# A nanobody against a bacterial DUF4258 protein

The nanobody covers a patch of beta strands on its target, a bacterial DUF4258 domain-containing protein. An aspartate-rich loop borders the patch, and helical residues lie at its edge.

Target sequence: MRKYVLSSHAKTVITERSIKTEWLEQVFAKPDKLDADPDDPDLKHAFGRIAEHGNRVLRVVYNDSVRPIMIVTVYFDRGMRNKP

Starting nanobody: QVQLVESGGGLVQAGGSLRLSCAASGSISDHYAMGWYRQAPGKERELVAAIYSGGTTKYADSVKGRFTISRDNAKNTVYLQMNSLKPEDTAVYYCNFRPFIFTPDGIYSDDYWGKGTPVTVSS

The predicted pose of the binder on its target:
Amino acid sequence: MRKYVLSSHAKTVITERSIKTEWLEQVFAKPDKLDADPDDPDLKHAFGRIAEHGNRVLRVVYNDSVRPIMIVTVYFDRGMRNKP
Amino acid sequence: QVQLVESGGGLVQAGGSLRLSCAASGSISDHYAMGWYRQAPGKERELVAAIYSGGTTKYADSVKGRFTISRDNAKNTVYLQMNSLKPEDTAVYYCNFRPFIFTPDGIYSDDYWGKGTPVTVSS
Repeated sequence: MRKYVLSSHAKTVITERSIKTEWLEQVFAKPDKLDADPDDPDLKHAFGRIAEHGNRVLRVVYNDSVRPIMIVTVYFDRGMRNKP
Repeated sequence: QVQLVESGGGLVQAGGSLRLSCAASGSISDHYAMGWYRQAPGKERELVAAIYSGGTTKYADSVKGRFTISRDNAKNTVYLQMNSLKPEDTAVYYCNFRPFIFTPDGIYSDDYWGKGTPVTVSS
């Protein structure tokens, strides 16, 4: 798994929404889907289903153009809730 | 709640150089892109150069090798060094600031534009 750091915002959201580190790392390391940000080539969007949390999709947004990689935000994606 | 202040435009002879500056102030996010667009009379506004949140740059083909974009993150300021200027570079140059806003429900961005700074390159 690639080394990463959390932005101040990401740290806050992870705490406030009780996002487990295991979920974050699962999605970051082995995403179900990986997209480039349409407007910023430095950002990537990783998506992954979290079985132990109602099969909800966790989205990890990170900056892939800095080292260590910076995770800028993490949240459960409403748009992916019911996908196949 | 973002203001953009552009400077550095003017009249210059072909082959000359200018350095444009754009300072962003107000409610500045931690993650943003900045860039320069230009619009000549009778033409559509076009991208000249952009610098993205992680430092990746992009240039229009017509300016590659002649123009350089750079950023001072401490001052939230972007610069465009324009060398080997041609009459075809004559345009109003607009600063663009695009903050990324991350919410619990998604991501969106907005565009902020400067008033424009005229650049005239005489032959």

Residues are numbered sequentially along each chain, without an antibody numbering scheme. All structures and changes in binding here are computer predictions, not laboratory measurements. Each round makes one edit to the current lead, the best design up to that point.

## CDR3 and the CDR2 turn

What happens when the nanobody's isoleucine 107 changes to tyrosine? In CDR3, Ile107 packs against the target's strand residues Val61 and Tyr75. The edit is predicted to strengthen binding, and this design becomes the current lead. Tyr107 lies against target His45 and hydrogen bonds to target Asp37. A long ring with a hydroxyl tip probably suits a site where strand meets acidic loop.

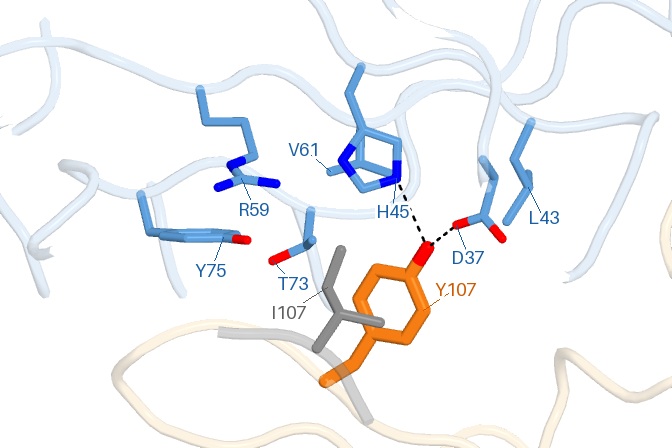
Isoleucine 107 to tyrosine near target Asp37, His45, Val61 and Tyr75, with the old side chain gray, the new one orange and target residues blue. Here and below, any dashes link polar atoms that lie close in one sampled model; the text counts only contacts that most of the models share.

How does serine 53 to histidine fare in CDR2? Ser53 hydrogen bonds to target Asp40 through both backbone and side chain. Predicted affinity is far lower. The variant has no reliable pose, so its contacts are unknown, but a ring may be too bulky to replace the small hydroxyl.

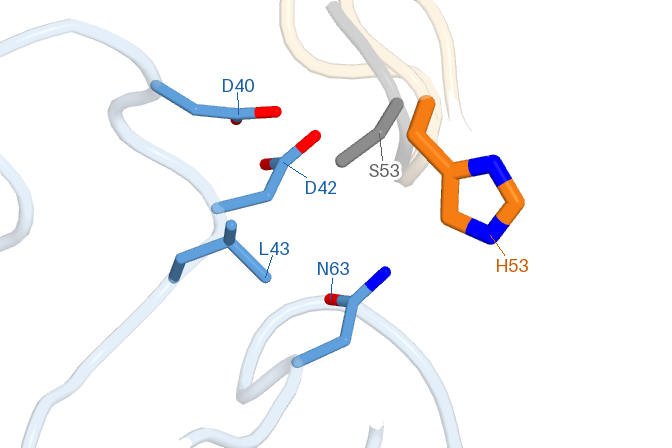
Serine 53 to histidine, with target Asp40, Asp42 and Asn63.

What about tyrosine 107 to valine? The tyrosine touches target Asp37 and His45. The modelled interface deteriorates. Valine makes no lasting contact, presumably because it is short and has no polar tip to offer the aspartate.

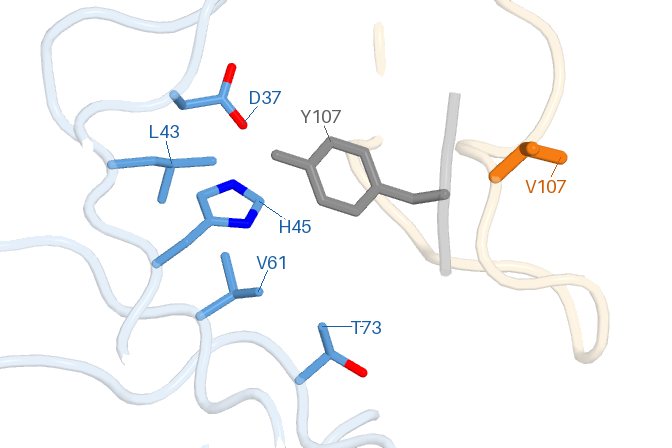
Tyrosine 107 to valine, with target Asp37, His45 and Val61.

How does serine 53 to asparagine affect the site where the serine bonds to target Asp40? It is expected to reduce affinity. Asn53 only grazes target Asp42 and Asn63, and the Asp40 bonds are gone. Polarity alone seems insufficient without serine's short reach.

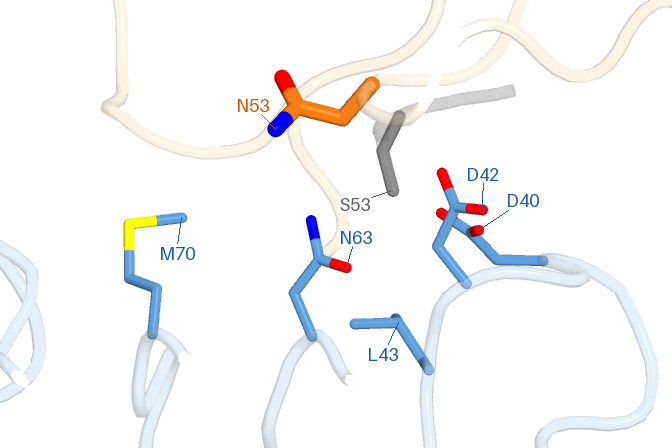
Serine 53 to asparagine, with target Asp40, Asp42 and Asn63.

What follows from proline 104 to leucine in CDR3? The proline just brushes target Arg17 and Tyr75. The variant scores far below the current lead and cannot be placed on the target with confidence. Proline's faint contacts do not explain so large a drop.

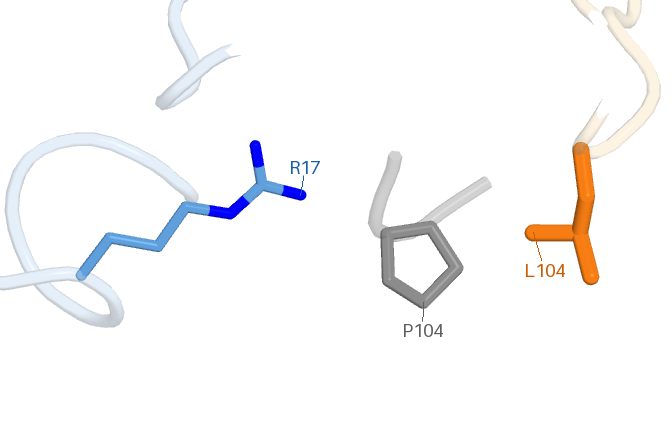
Proline 104 to leucine near target Arg17, with the variant laid onto the earlier design's pose.

What does tyrosine 107 to histidine do, given the tyrosine's contacts with target Asp37 and His45? It is predicted to weaken binding. His107 finds no steady partner, and the pose shifts: the nanobody's Phe102 leaves target His9 and Val72 for His45, while its Asp30 bonds to target Ser8. The shorter ring probably cannot span the site as tyrosine does.

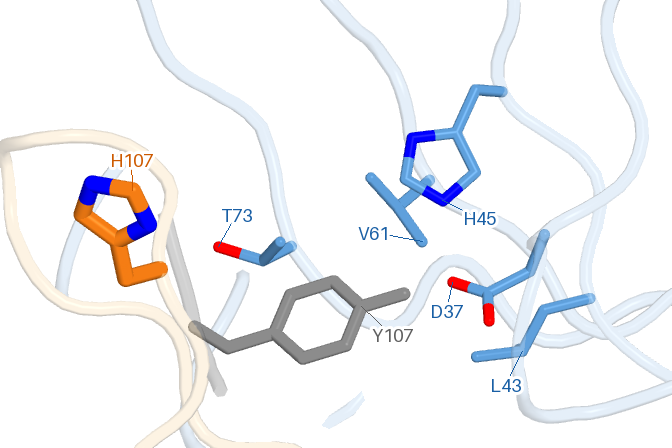
Tyrosine 107 to histidine, with target Asp37, His45 and Val61.

## Along the acidic loop and the helix edge

What is the effect of phenylalanine 100 to leucine? This CDR3 ring rests against target Asp40 and Leu43. The modelled interface improves greatly, and the edit joins Tyr107 in the current lead. Leu100 only lightly touches target Leu43 and Val72, so added packing is an unlikely cause. Leucine may keep the spot hydrophobic while relieving crowding beside Asp40.

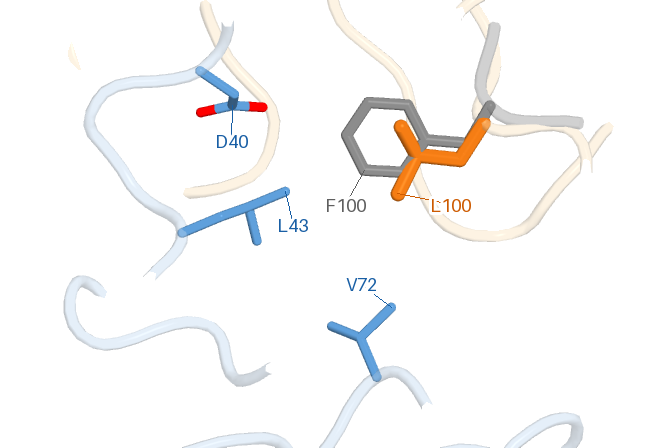
Phenylalanine 100 to leucine, with target Asp40, Leu43 and Val72.

How does CDR2 respond to glycine 54 to isoleucine? The glycine's backbone hydrogen bonds to target Asp42. The edit is expected to reduce affinity sharply. No trustworthy pose emerges; the turn may need glycine's flexibility or its lack of a side chain.

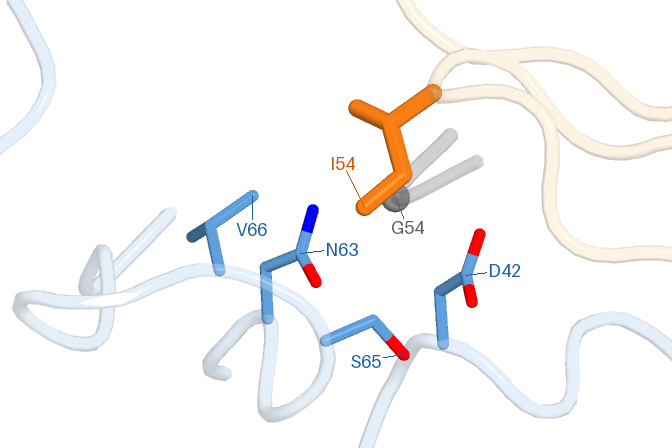
Glycine 54 to isoleucine, with target Asp42, Asn63 and Ser65.

What comes of proline 104 to aspartate, where the proline skims target Arg17 and Tyr75? Predicted affinity is about the same, and the current lead keeps proline. The nanobody's Asp104 and Thr103 both make backbone hydrogen bonds with target Arg17. Such bonds at the rim may simply replace bonds to water.

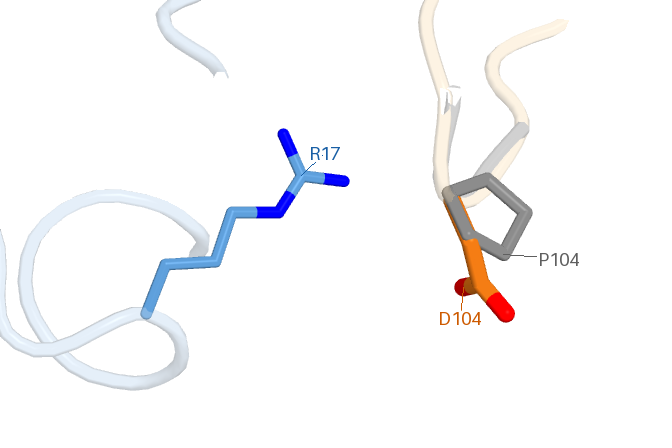
Proline 104 to aspartate, with target Arg17.

Where does tyrosine 52 to asparagine leave the design? In CDR2, Tyr52 lies against target Asp40 and Pro41. The variant scores below the current lead. Asn52 bonds to target Asp42, and the nanobody's Asp30 gains contacts with target Ser7 and Ser8. However, its Ser53 releases target Asp40 and its Gly55 releases target Asp42, suggesting that the ring holds CDR2 in register with the acidic loop.

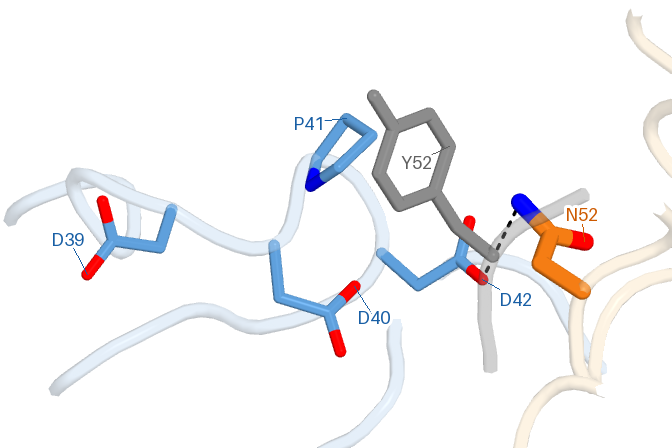
Tyrosine 52 to asparagine, with target Asp40, Pro41 and Asp42.

And glycine 54 to serine, at the backbone contact with target Asp42? The modelled interface deteriorates badly. Ser54 keeps that bond, adds a side-chain bond to Asp42 and touches target Ser65. Yet the nanobody's Ser53 loses target Asp40, and its His31 moves from target Val72 to Asp40 and Leu43. Even a small side chain apparently disturbs this turn.

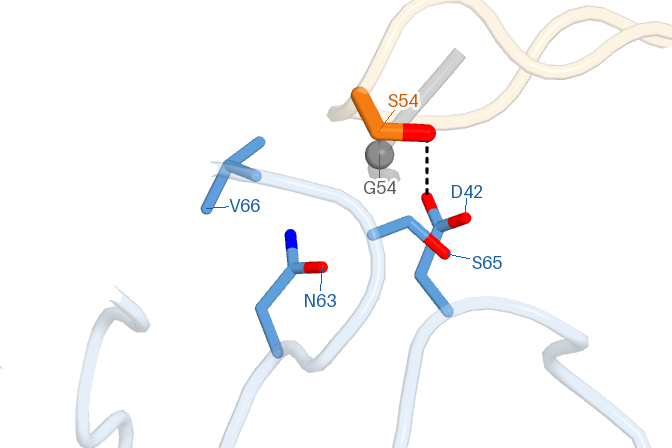
Glycine 54 to serine, with target Asp42, Asn63 and Ser65.

## The strand face and its borders

What does phenylalanine 102 to histidine change? This CDR3 ring packs against target His9, on a helix, and Val72 and Thr73, on a strand. Predicted affinity is much lower. His102 instead bonds to target Asp37 and leans on target Tyr75, while the nanobody's Tyr107 loses target Asp37 and His45. The polar ring seems to leave phenylalanine's site and compete for tyrosine's partner.

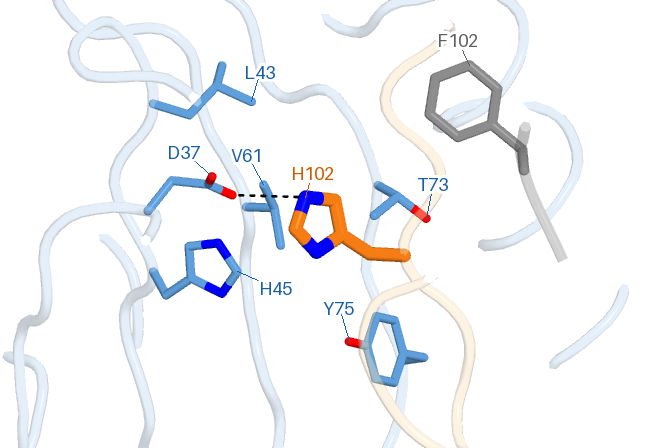
Phenylalanine 102 to histidine near target Asp37, His45 and Tyr75, with the old binder laid onto the new pose.

How does phenylalanine 102 to proline compare, starting from the same contacts with target His9, Val72 and Thr73? It is predicted to weaken binding. The pose shifts, Pro102 settles against target Leu43, His45 and Val61, and the nanobody's Ser53 and Gly55 lose their bonds to the acidic loop. A large nonpolar ring probably anchors the original pose best.

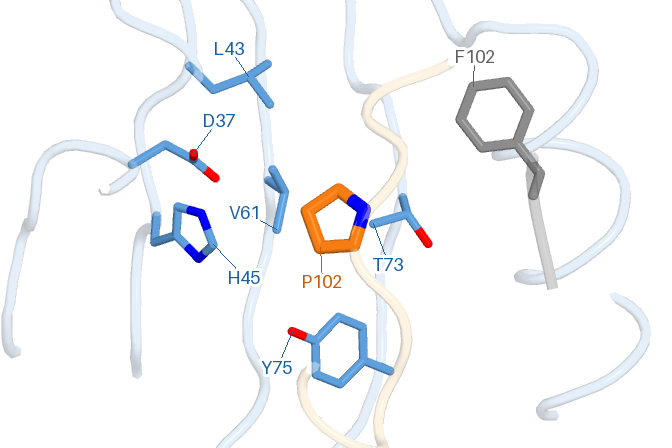
Phenylalanine 102 to proline near target Leu43, His45 and Val61, with the old binder laid onto the new pose.

What does serine 53 to histidine do now that Leu100 is present? Here the serine bonds to target Asn63 as well as Asp40. The variant again scores far below the current lead. This time there is a pose, in which His53 packs against and bonds to Asn63 but misses Asp40. That supports the inference that the aspartate needs a small partner here.

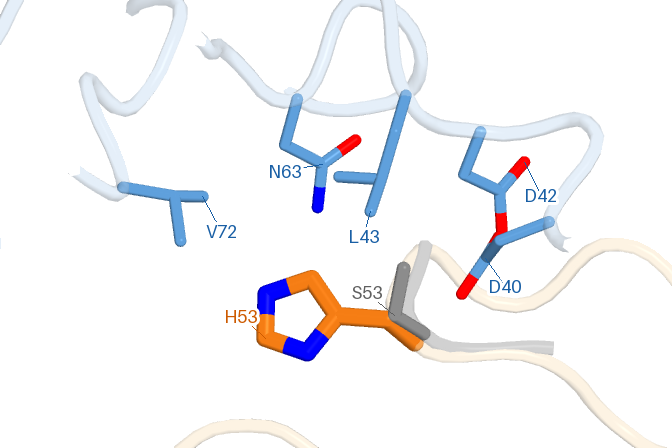
Serine 53 to histidine, with target Asp40, Leu43 and Asn63.

What happens with proline 104 to tryptophan, given proline's glancing contact with target Arg17 and Tyr75? The modelled interface is essentially unchanged, so proline stays. Trp104 lies against Arg17 and makes a backbone hydrogen bond with it. Since both aspartate and tryptophan are tolerated, neither size nor loss of proline readily explains leucine's result, which arose before Leu100 was present.

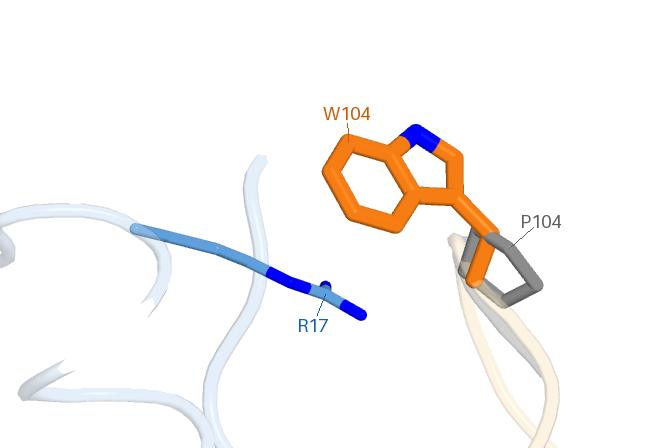
Proline 104 to tryptophan, with target Arg17.

## CDR1 and the neighboring loops

What is the result of alanine 33 to serine in CDR1, where the alanine has no steady contact with the target? The edit is expected to enhance affinity and is carried into the current lead. Ser33 has no steady contact either, so contacts cannot explain the gain. Its hydroxyl might help support the nanobody's own loops.

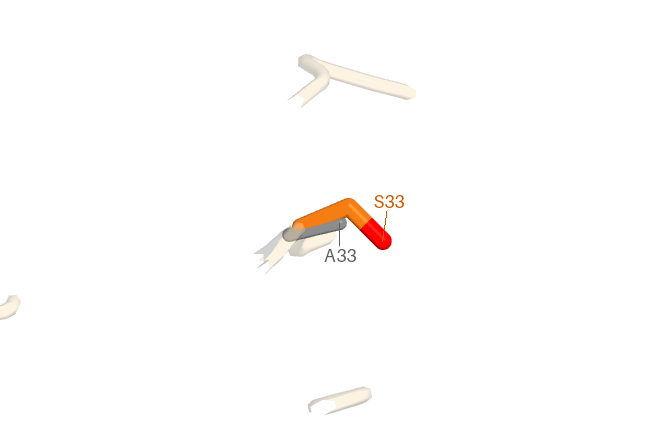
Alanine 33 to serine, with no target residue close enough to be drawn.

How does leucine 100 to threonine turn out, where the leucine lightly touches target Leu43 and Val72? Predicted affinity falls steeply. Thr100 keeps no regular contact with the target. Taken with the phenylalanine comparison, this suggests the position wants a medium-sized hydrophobic side chain, and threonine is too short or too polar.

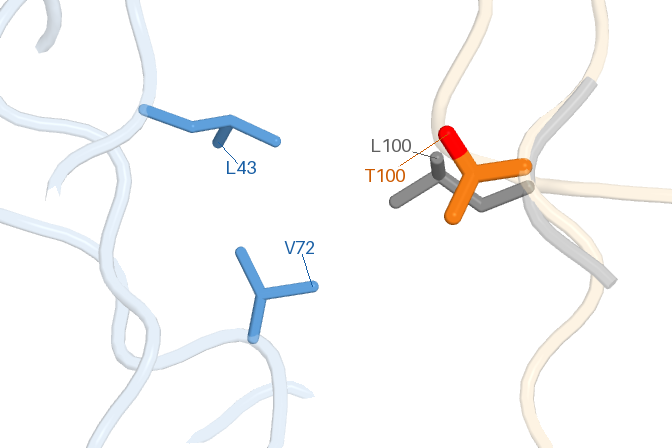
Leucine 100 to threonine, with target Leu43 and Val72.

What about tyrosine 52 to threonine, replacing the ring that covers target Asp40 and Pro41? The modelled interface deteriorates. Thr52 still touches Pro41 and adds a bond to target Asp42. As with asparagine, though, the nanobody's Ser53 and Gly55 lose their bonds to the acidic loop while its Asp30 engages target Ser7 and Ser8. This again points to the ring as a brace for its neighbors.

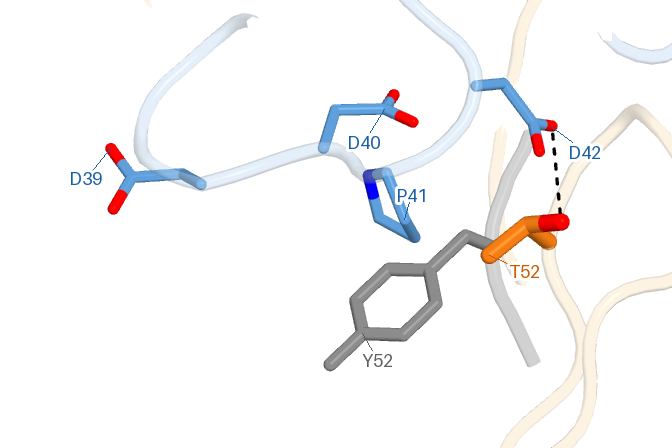
Tyrosine 52 to threonine, with target Asp40, Pro41 and Asp42.

## The interface as a whole

The best design combines isoleucine 107 to tyrosine, phenylalanine 100 to leucine and alanine 33 to serine. It scores far above the starting nanobody, and its interface is predicted with confidence.

Final nanobody: QVQLVESGGGLVQAGGSLRLSCAASGSISDHYSMGWYRQAPGKERELVAAIYSGGTTKYADSVKGRFTISRDNAKNTVYLQMNSLKPEDTAVYYCNFRPLIFTPDGYYSDDYWGKGTPVTVSS

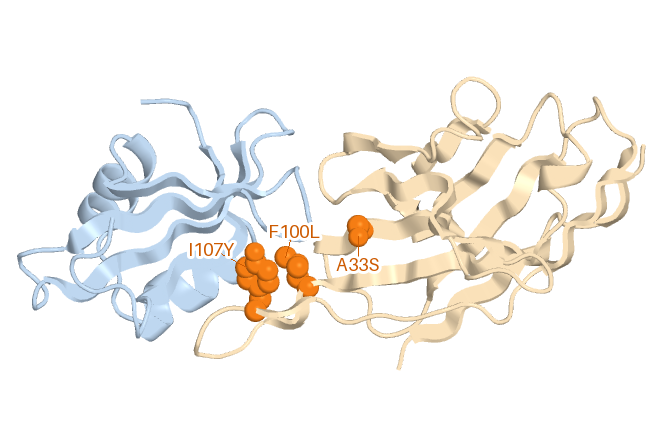
The whole final complex, with the target pale blue, the nanobody pale orange and the side chains that differ from the start as orange spheres.

At the target's acidic loop, the predictions favor an intact CDR2. The nanobody's Tyr52 provides a broad ring against target Asp40 and Pro41, and its Ser53 a small hydroxyl beside target Asp40 and Asn63. Its Gly54, Gly55 and Thr56 hydrogen bond to target Asp42, with position 54 best left without a side chain.

On the strands, they favor the nanobody's nonpolar Phe102 against target His9, Val72 and Thr73. Its Tyr107 supplies a long aromatic with a polar tip, packing against target His45, Val61 and Thr73 and bonding to Asp37 and His45. Nanobody position 100 does best with a medium-sized hydrophobic residue, and position 33 prefers serine to alanine.

The predictions argue against enlarging nanobody positions 53 or 54, shrinking 52, 102 or 107, making 100 small and polar, or placing leucine at 104. New contacts with target Arg17 bring no predicted gain, and those with target Ser7 and Ser8 appear only in lower-scoring variants. Above all, the predictions disfavor gaining a hydrogen bond at the cost of the existing hold on the acidic loop.